# Side-chain swaps in a minibinder against a DUF5675 protein

The target was a DUF5675 domain-containing protein from Bacteroidota, possibly one domain of a longer chain. The binding site combined a helix with neighbouring strands and loops, and the binder was a 79-residue, three-helix miniprotein. All structures and binding outcomes here came from computation, and none was measured.

Target sequence: MQIKVVRSVYTPTSTLGKMFINNSFFAYTLEDTDRNLKGDCQKKQKSKTAIDSGNYQVVLNFSNNFKKYLPLLLNVPCFEGIRIHGGNTCEDSLGCILIGEHSNMQDKIWNCASKVNSLVALLKSVEKKEKIWIEIAKDTAAVA

Starting binder: SAEAERIERELNAKFDKLLAEFMAIMMKKFAEKYPPESDKEYDERFNDFLVNGDEEQSEKLGRESKAIEAERERRLRAQ

Backbone model:
């Protein structure tokens, strides 16, 4: 299973984008500020920094903090415990990837619970048969 | 292309419908197993049910989502 997050809007506090699952549009995303770390952890501002763009393996496991099964990104430079979960603004992120059904494409997403539940069900549906990967990328139309 | 954009819209809508139908089935099955007077832990119990509650529905979701991806690839390649 291939998950892709395409980041397209960058504000001083927030990074907005879209999530695709096997090339199907799935959800809007919200993250903290993209600080272009490139593995330099000294550029990280605690709880206010988005993860580096790249490819990460995803596993579904139990979170004691959320008391729920959630996606976990593995081997994220400069970060531990990066998950995909619900929330409305960058203050809910703490470096994680938030997903929701709607966005103003500036600083908010909403109707997140249904998207989180659907993502968890999708990961469970394939986890015994294949590895799950997430690509975090910039919008190629904007860059090219 | 306009044809590629139409294909993408059609397959995205099909994927959205698949997820909506799956969730409706799971919510109905969940409500049948648990009292309607569930406390503030409803969200945590439903999360557990999605992961552990029905292997047949989970496997069906996996097959049907892959079928949508395969159809997308086939149609976009053929254009």
């Amino acid at each position: 299973m291939q998950i892709k997050v395409v980041r397209s809007v960058y504000t001083p506090t927030s990074t907005l984008g879209k999530m695709f699952i096997n090339n199907s549009f799935f959800a809007y995303t919200l993250e903290d500020t993209d600080r272009n770390l490139k593995g330099d952890c000294q550029k990280k501002q605690k709880s206010k920094t988005a993860i580096d763009s790249g490819n990460y393996q995803v596993v579904l496991n139990f979170s004691n903090n959320f008391k729920k099964y959630l996606p976990l990104l593995l081997n994220v430079p400069c970060f531990e415990g990066i998950r995909i979960h619900g929330g409305n603004t960058c203050e809910d992120s703490l470096g994680c990837i938030l997903i929701g059904e709607h966005s103003n494409m500036q600083d908010k997403i909403w109707n997140c619970a249904s998207k989180v539940n659907s993502l968890v069900a999708l990961l469970k549906s394939v986890e015994k048969k294949e590895k799950i990967w997430i690509e975090i990328a910039k919008d190629t139309a904007a860059v090219a | 292309s306009a044809e590629a954009e139409r294909i993408e819209r059609e397959l995205n809508a099909k994927f959205d419908k698949l997820l909506a139908e799956f969730m409706a089935i799971m919510m109905k099955k969940f409500a049948e197993k648990y009292p309607p007077e569930s406390d503030k832990e409803y969200d945590e119990r439903f999360n557990d049910f999605l992961v552990n509650g029905d292997e047949e529905q989970s496997e069906k979701l996996g097959r049907e989502s892959k079928a949508i991806e395969a159809e997308r690839e086939r149609r976009l390649r053929a254009q």

The target's helix ran through Asn117 to Val126, with its Ser24–Phe26 strand on one side and its Lys67–Tyr69 strand on the other. Each design was made from, and compared with, the best one so far, called the parent.

## The central helix and its flanks

Bottom line on asparagine in place of Phe22 with methionine in place of Leu61: poorer predicted binding. The binder's Phe22 had rested on target Ala121, which asparagine hardly reached. Leu61 had covered the target's Ala121, Leu122 and Ser125, while methionine kept only Ser125. Both swaps thinned the nonpolar cover on this helix, a plausible cost that could not be divided between them.

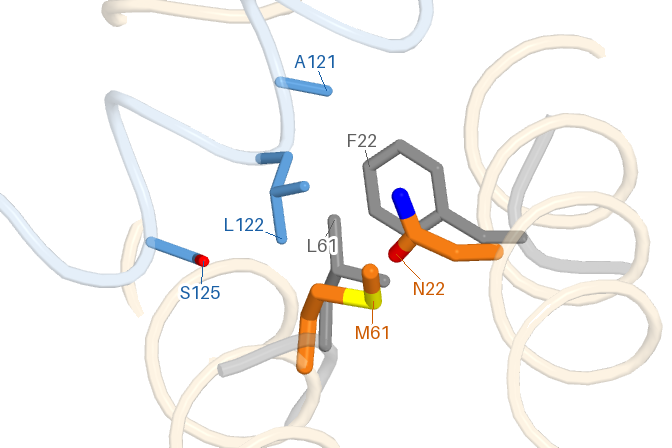
Asparagine in place of Phe22 and methionine in place of Leu61 near target Ala121, Leu122 and Ser125, with old side chains gray, new ones orange and the target's residues blue. Each close-up shows one of several predicted models, with close polar atoms joined by dashes; the text follows the consensus of the predictions, so the two can differ.

The design with threonine in place of Asn47 and arginine in place of Ile68 was a predicted regression from the parent. On binder helix 2, Thr47 still lay against target Lys68 and Tyr69, but traded asparagine's hydrogen bond to the Tyr69 backbone for one to target Asn117. On helix 3, Arg68 bonded to target Ser24, which the binder's Arg72 let go. The new bonds apparently did not repay the old ones.

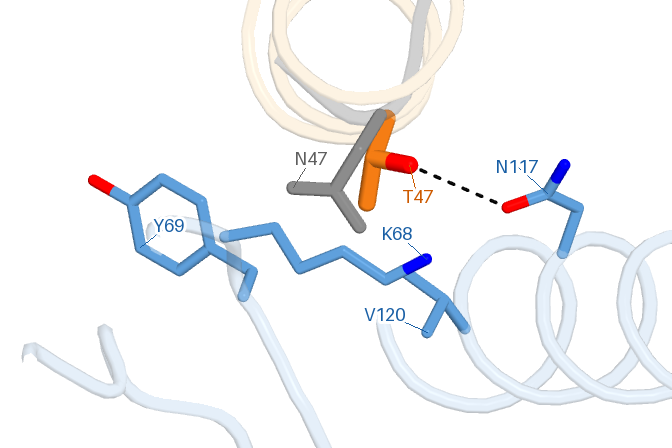
Threonine in place of Asn47, with target Lys68, Tyr69, Asn117 and Val120.

Our calculations indicated that tyrosine in place of both Phe22 and Phe46 disfavored complex formation. The rings kept their respective target partners, Ala121 and Asn117, and neither added hydroxyl found a hydrogen bond across the interface. The binder's Asn12 also lost its bond to the backbone of target Phe25, so the extra bulk may have shifted helix 1.

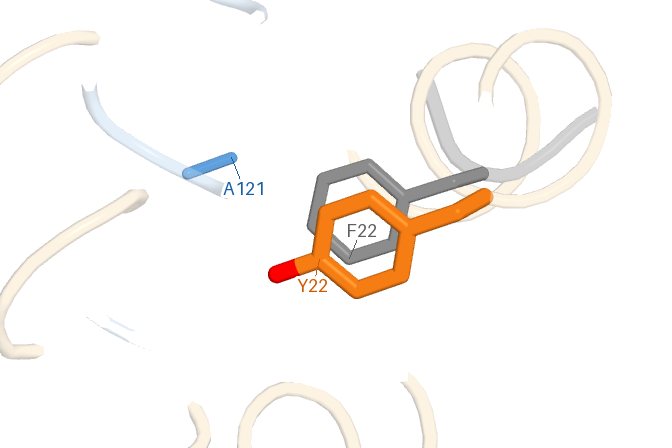
Tyrosine in place of Phe22, beside target Ala121.

With valine in place of Phe15 and tyrosine in place of Val51, predicted affinity fell far below the parent's. The model could not place this binder reliably. In the parent, Phe15 had reached the target's Ile21, Ser24 and Leu122, and Val51 had sat against its Tyr69 and Lys124. A cavity at the first position or crowding at the second could have been responsible.

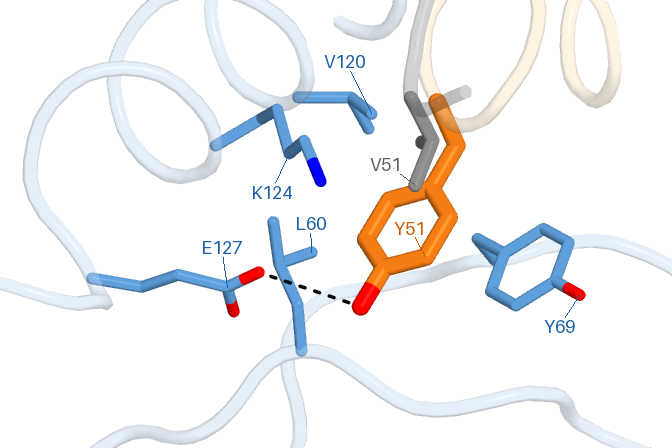
Tyrosine in place of Val51, among target Leu60, Tyr69, Val120 and Lys124.

Bottom line on proline in place of Val51 alone: much poorer predicted binding, again with no dependable placement. Proline lacks a backbone NH and may have distorted helix 2 where it met target Tyr69 and Lys124. This did not establish whether tyrosine had caused the previous loss.

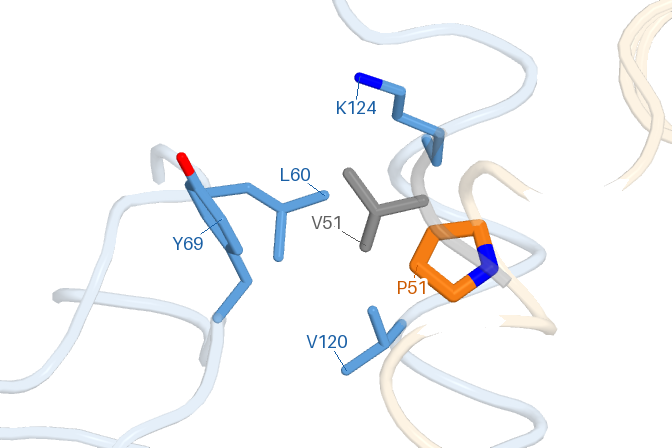
Proline in place of Val51, near target Leu60, Tyr69, Val120 and Lys124.

## Along the Asn22–Phe26 edge

Tyrosine in place of Lys66 with glutamine in place of Arg72 gave a large predicted regression, and the binding mode was uncertain. The binder's Lys66 had formed a salt bridge with target Glu130, while Arg72 had lain along target Asn23 and Ser24, hydrogen bonding to the serine. The swaps removed both positive charges from these helix 3 positions, and either could have mattered.

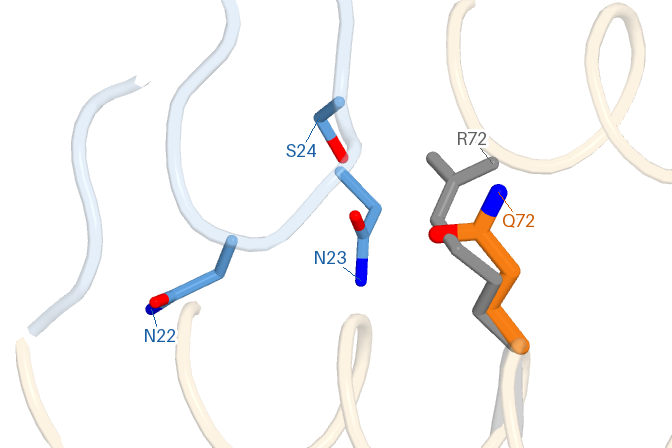
Glutamine in place of Arg72, laid onto the parent's pose near target Asn22, Asn23 and Ser24.

Our calculations indicated that tryptophan in place of Asn12 strongly disfavored the complex. No trustworthy arrangement emerged. The binder's small amide had hydrogen bonded to the backbone of target Phe25, and a bulky indole probably could not reproduce that geometry.

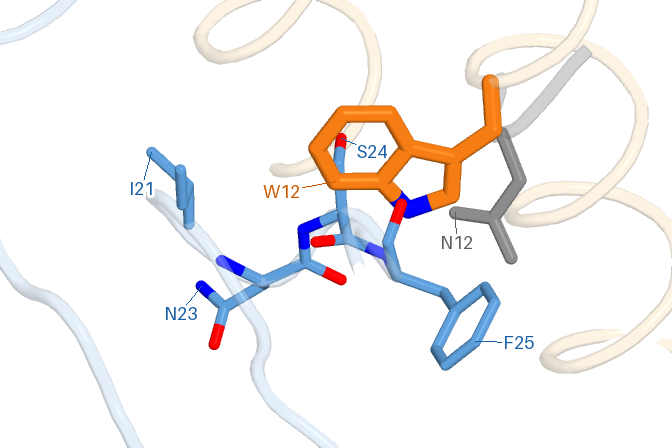
Tryptophan in place of Asn12, laid onto the parent's pose near target Ile21, Asn23, Ser24 and Phe25.

With glutamine in place of both Asn12 and Glu69, predicted affinity improved over the parent. Gln12 kept the bond to the target's Phe25 backbone and also lay against Ser24 and Phe25, presumably helped by its extra methylene. The binder's Phe15 exchanged target Ile21 for Phe26, while Gln69 met target Asn22 as glutamate had. Both swaps were carried forward.

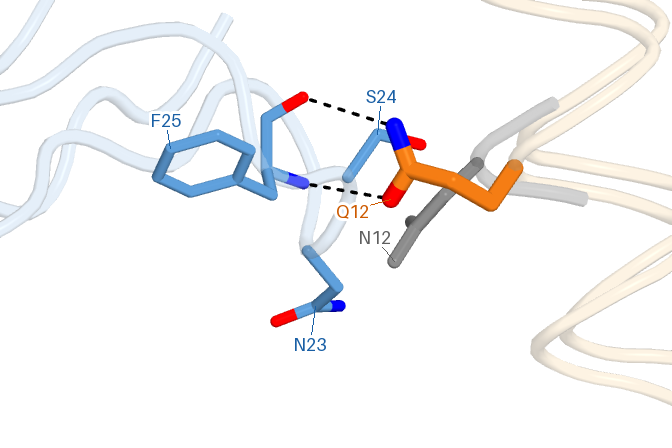
Glutamine in place of Asn12, beside target Asn23, Ser24 and Phe25.

## Helix 1 and its surroundings

Bottom line on lysine in place of Met27: improved predicted binding, making this the new parent. Neither side chain touched the target consistently. Elsewhere, the binder's Asp43 gained a hydrogen bond to target Asn117 as Phe46 lost contact with it. The contacts offered no clear explanation for the gain.

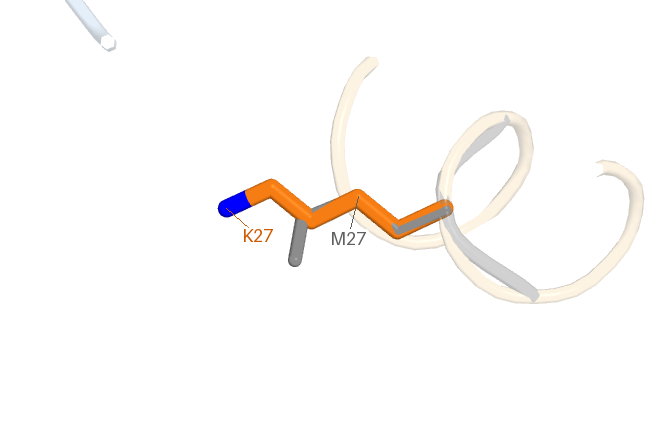
Lysine in place of Met27, with no target residue close enough to be drawn.

Methionine in place of Gln12 was a large predicted regression from the parent. It still touched target Phe25 but lost Ser24 and the backbone hydrogen bond, and the binder's Phe15 slipped off target Ser24 and Phe26. Since methionine is about as long as glutamine, the missing amide was the likely cause.

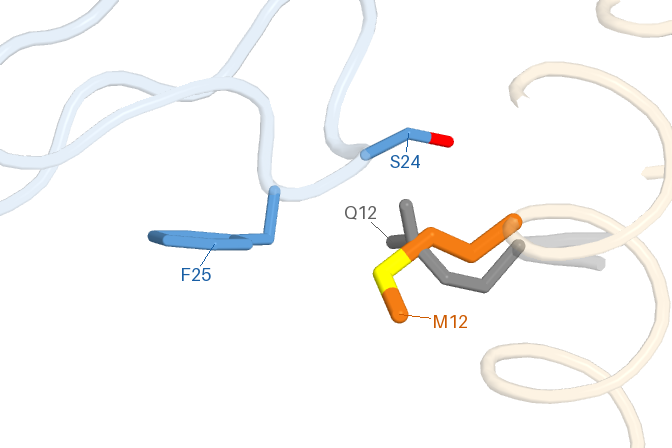
Methionine in place of Gln12, next to target Ser24 and Phe25.

## Around Asn117 and Ser125

Our calculations indicated that isoleucine in place of Leu50 with aspartate in place of Gln69 disfavored binding. The binder's position 50 moved from target Asn117 to Val120 and Ala121, and Asp69 added a hydrogen bond to target Asn22. These contacts looked reasonable and did not explain the decline.

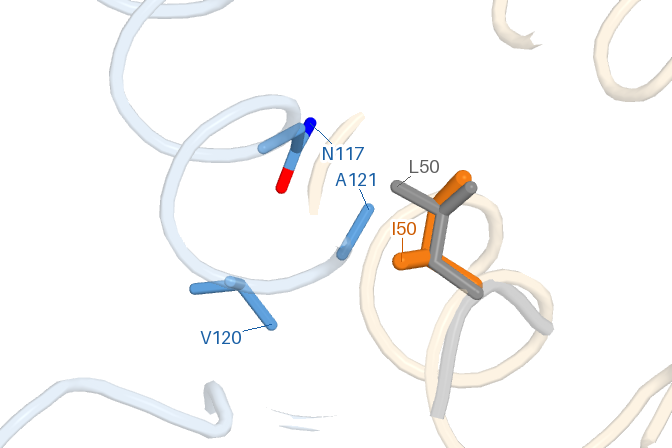
Isoleucine in place of Leu50, with target Asn117, Val120 and Ala121.

For methionine in place of Asp43 with asparagine in place of Ser65, predicted affinity was greatly diminished. The binder's Asp43 had made a salt bridge with target Lys68 and a hydrogen bond to Asn117, whereas methionine only grazed Ala113 and Asn117. Position 65 made marginal contact either way. The lost acid was the more obvious suspect, though it was not tested alone.

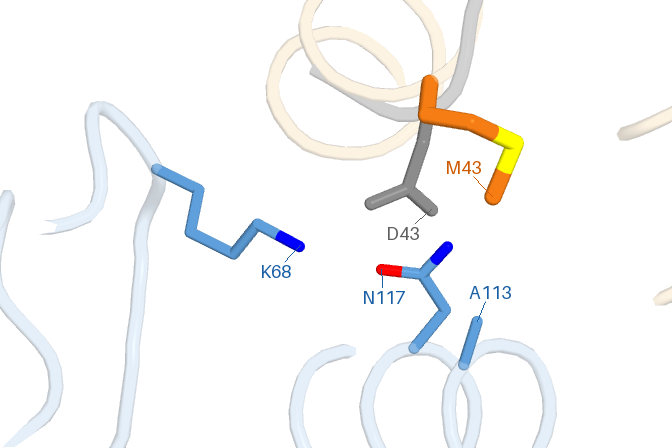
Methionine in place of Asp43, near target Lys68, Ala113 and Asn117.

Bottom line on threonine in place of Ser58: predicted binding was essentially unaffected, and the parent stayed. The added methyl turned a glancing approach to target Lys124 and Ser125 into proper contact. However, the binder's Glu55 lost its salt bridge to target Lys128, perhaps cancelling any benefit.

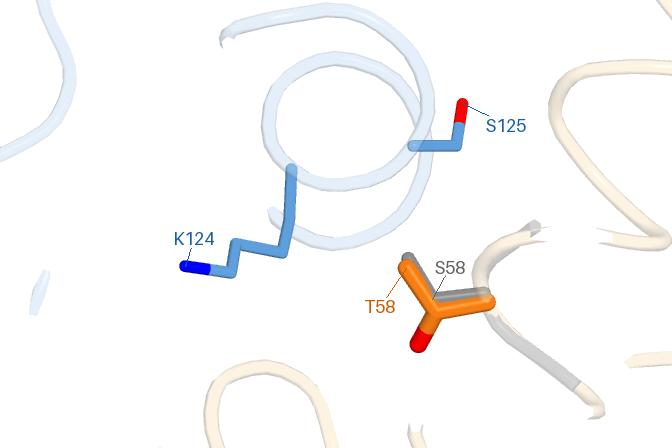
Threonine in place of Ser58, beside target Lys124 and Ser125.

Asparagine in place of Leu61 was a large predicted regression. It hydrogen bonded to target Ser125 but gave up Ala121 and Leu122. Methionine had lost those same partners in the earlier paired swap, suggesting that leucine's branched, nonpolar shape suited this patch.

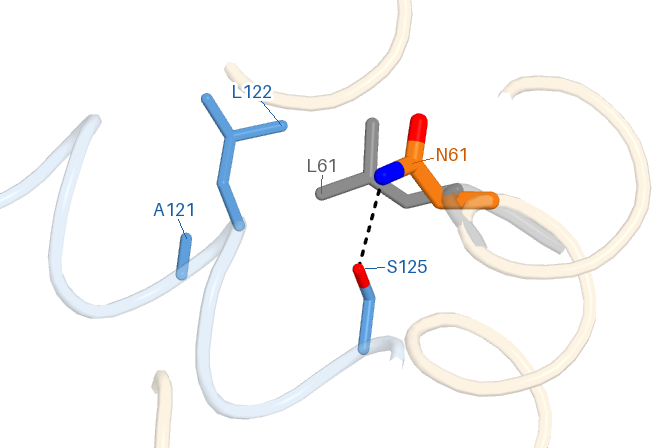
Asparagine in place of Leu61, facing target Ala121, Leu122 and Ser125.

## The rim of the interface

Our calculations indicated that asparagine in place of Gln12, a return to the starting residue, disfavored complex formation. The shorter amide only brushed target Asn23, Ser24 and Phe25, without the backbone bond, and the binder's Phe15 moved from target Phe26 back to Ile21. Because Gln69 was still present, this suggested that Gln12 had contributed to the earlier paired gain.

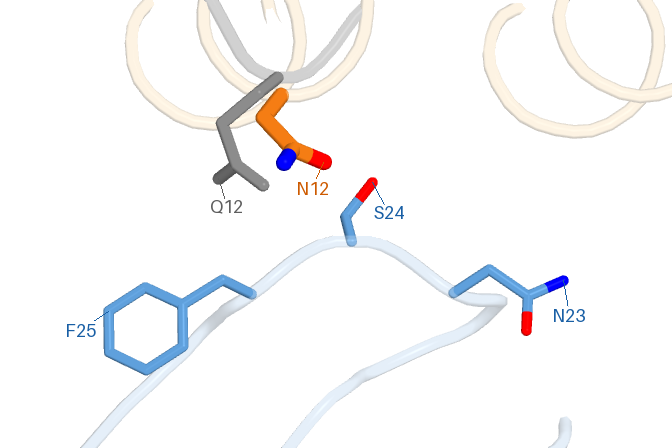
Asparagine in place of Gln12, near target Asn23, Ser24 and Phe25.

With lysine in place of Glu37 and tyrosine in place of Gly62, predicted affinity improved, and both swaps were kept. Position 37, in a binder loop, had no lasting target partner before or after. Glycine had scarcely met the target, but Tyr62 spread over its Ser125, Val126 and Lys129. The binder's Glu59 also gained a salt bridge to Lys129, although Asp43 lost its bond to target Asn117 and Glu55 its bridge to Lys128. The added ring offered the more direct explanation, but neither swap was isolated.

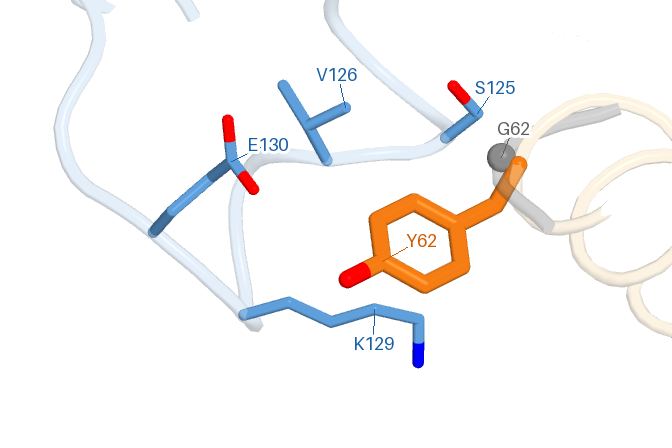
Tyrosine in place of Gly62, with target Ser125, Val126, Lys129 and Glu130.

Bottom line on tyrosine in place of Glu8 with alanine in place of Met23: poorer predicted binding. Binder position 8 only skimmed target Asn23 with either side chain. Alanine could not reach target Asn117 as Met23 had, which may have accounted for the loss.

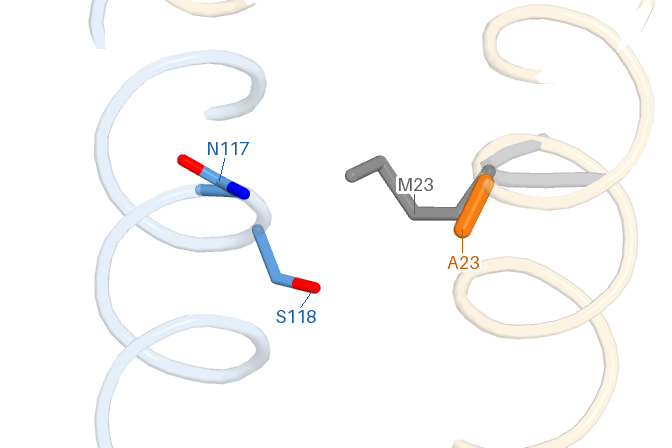
Alanine in place of Met23, near target Asn117 and Ser118.

## What the target wanted from a binder

The best design carried Gln12, Lys27, Lys37, Tyr62 and Gln69. It was predicted to bind far better than the start, with a confidently modelled interface.

Final binder: SAEAERIERELQAKFDKLLAEFMAIMKKKFAEKYPPKSDKEYDERFNDFLVNGDEEQSEKLYRESKAIQAERERRLRAQ

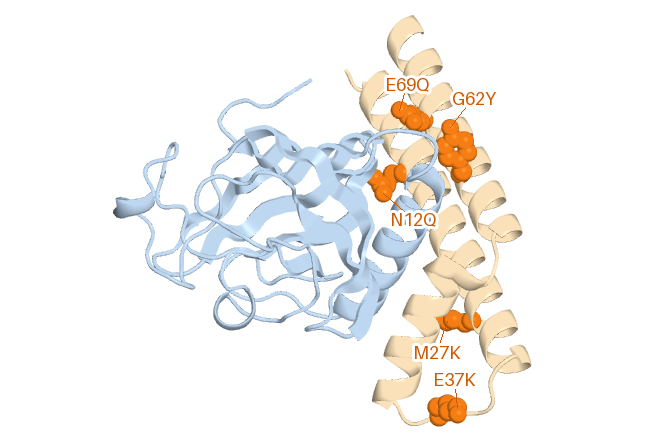
The whole final complex, with the target pale blue, the binder pale orange and the side chains that differ from the start as orange spheres.

The predictions favored nonpolar cover over the target's Phe26, Ala121 and Leu122, supplied by the binder's Phe15, Leu19, Phe22 and Leu61. Of these, only Leu61 was tested alone. The binder's Met23, Phe46 and Leu50 surrounded target Asn117, Val51 sat against Tyr69, and Tyr62 extended the cover to Val126 and Lys129.

At the flanks, the predictions favored amides that reached the target's backbone: clearly glutamine at binder position 12 for Phe25, and more tentatively asparagine at 47 for Tyr69. The binder's Glu55, Glu59 and Lys66 paired with target Lys124, Lys129 and Glu130. Lys27 helped for reasons that stayed unclear, and Asp43 and Arg72 seemed worth keeping on evidence from paired swaps.

The swaps to avoid, by these predictions, were tryptophan or methionine at binder position 12, proline at 51 and asparagine at 61. A new hydrogen bond was a poor guide to improvement when it came at the expense of nonpolar packing or an existing bond to the target's backbone.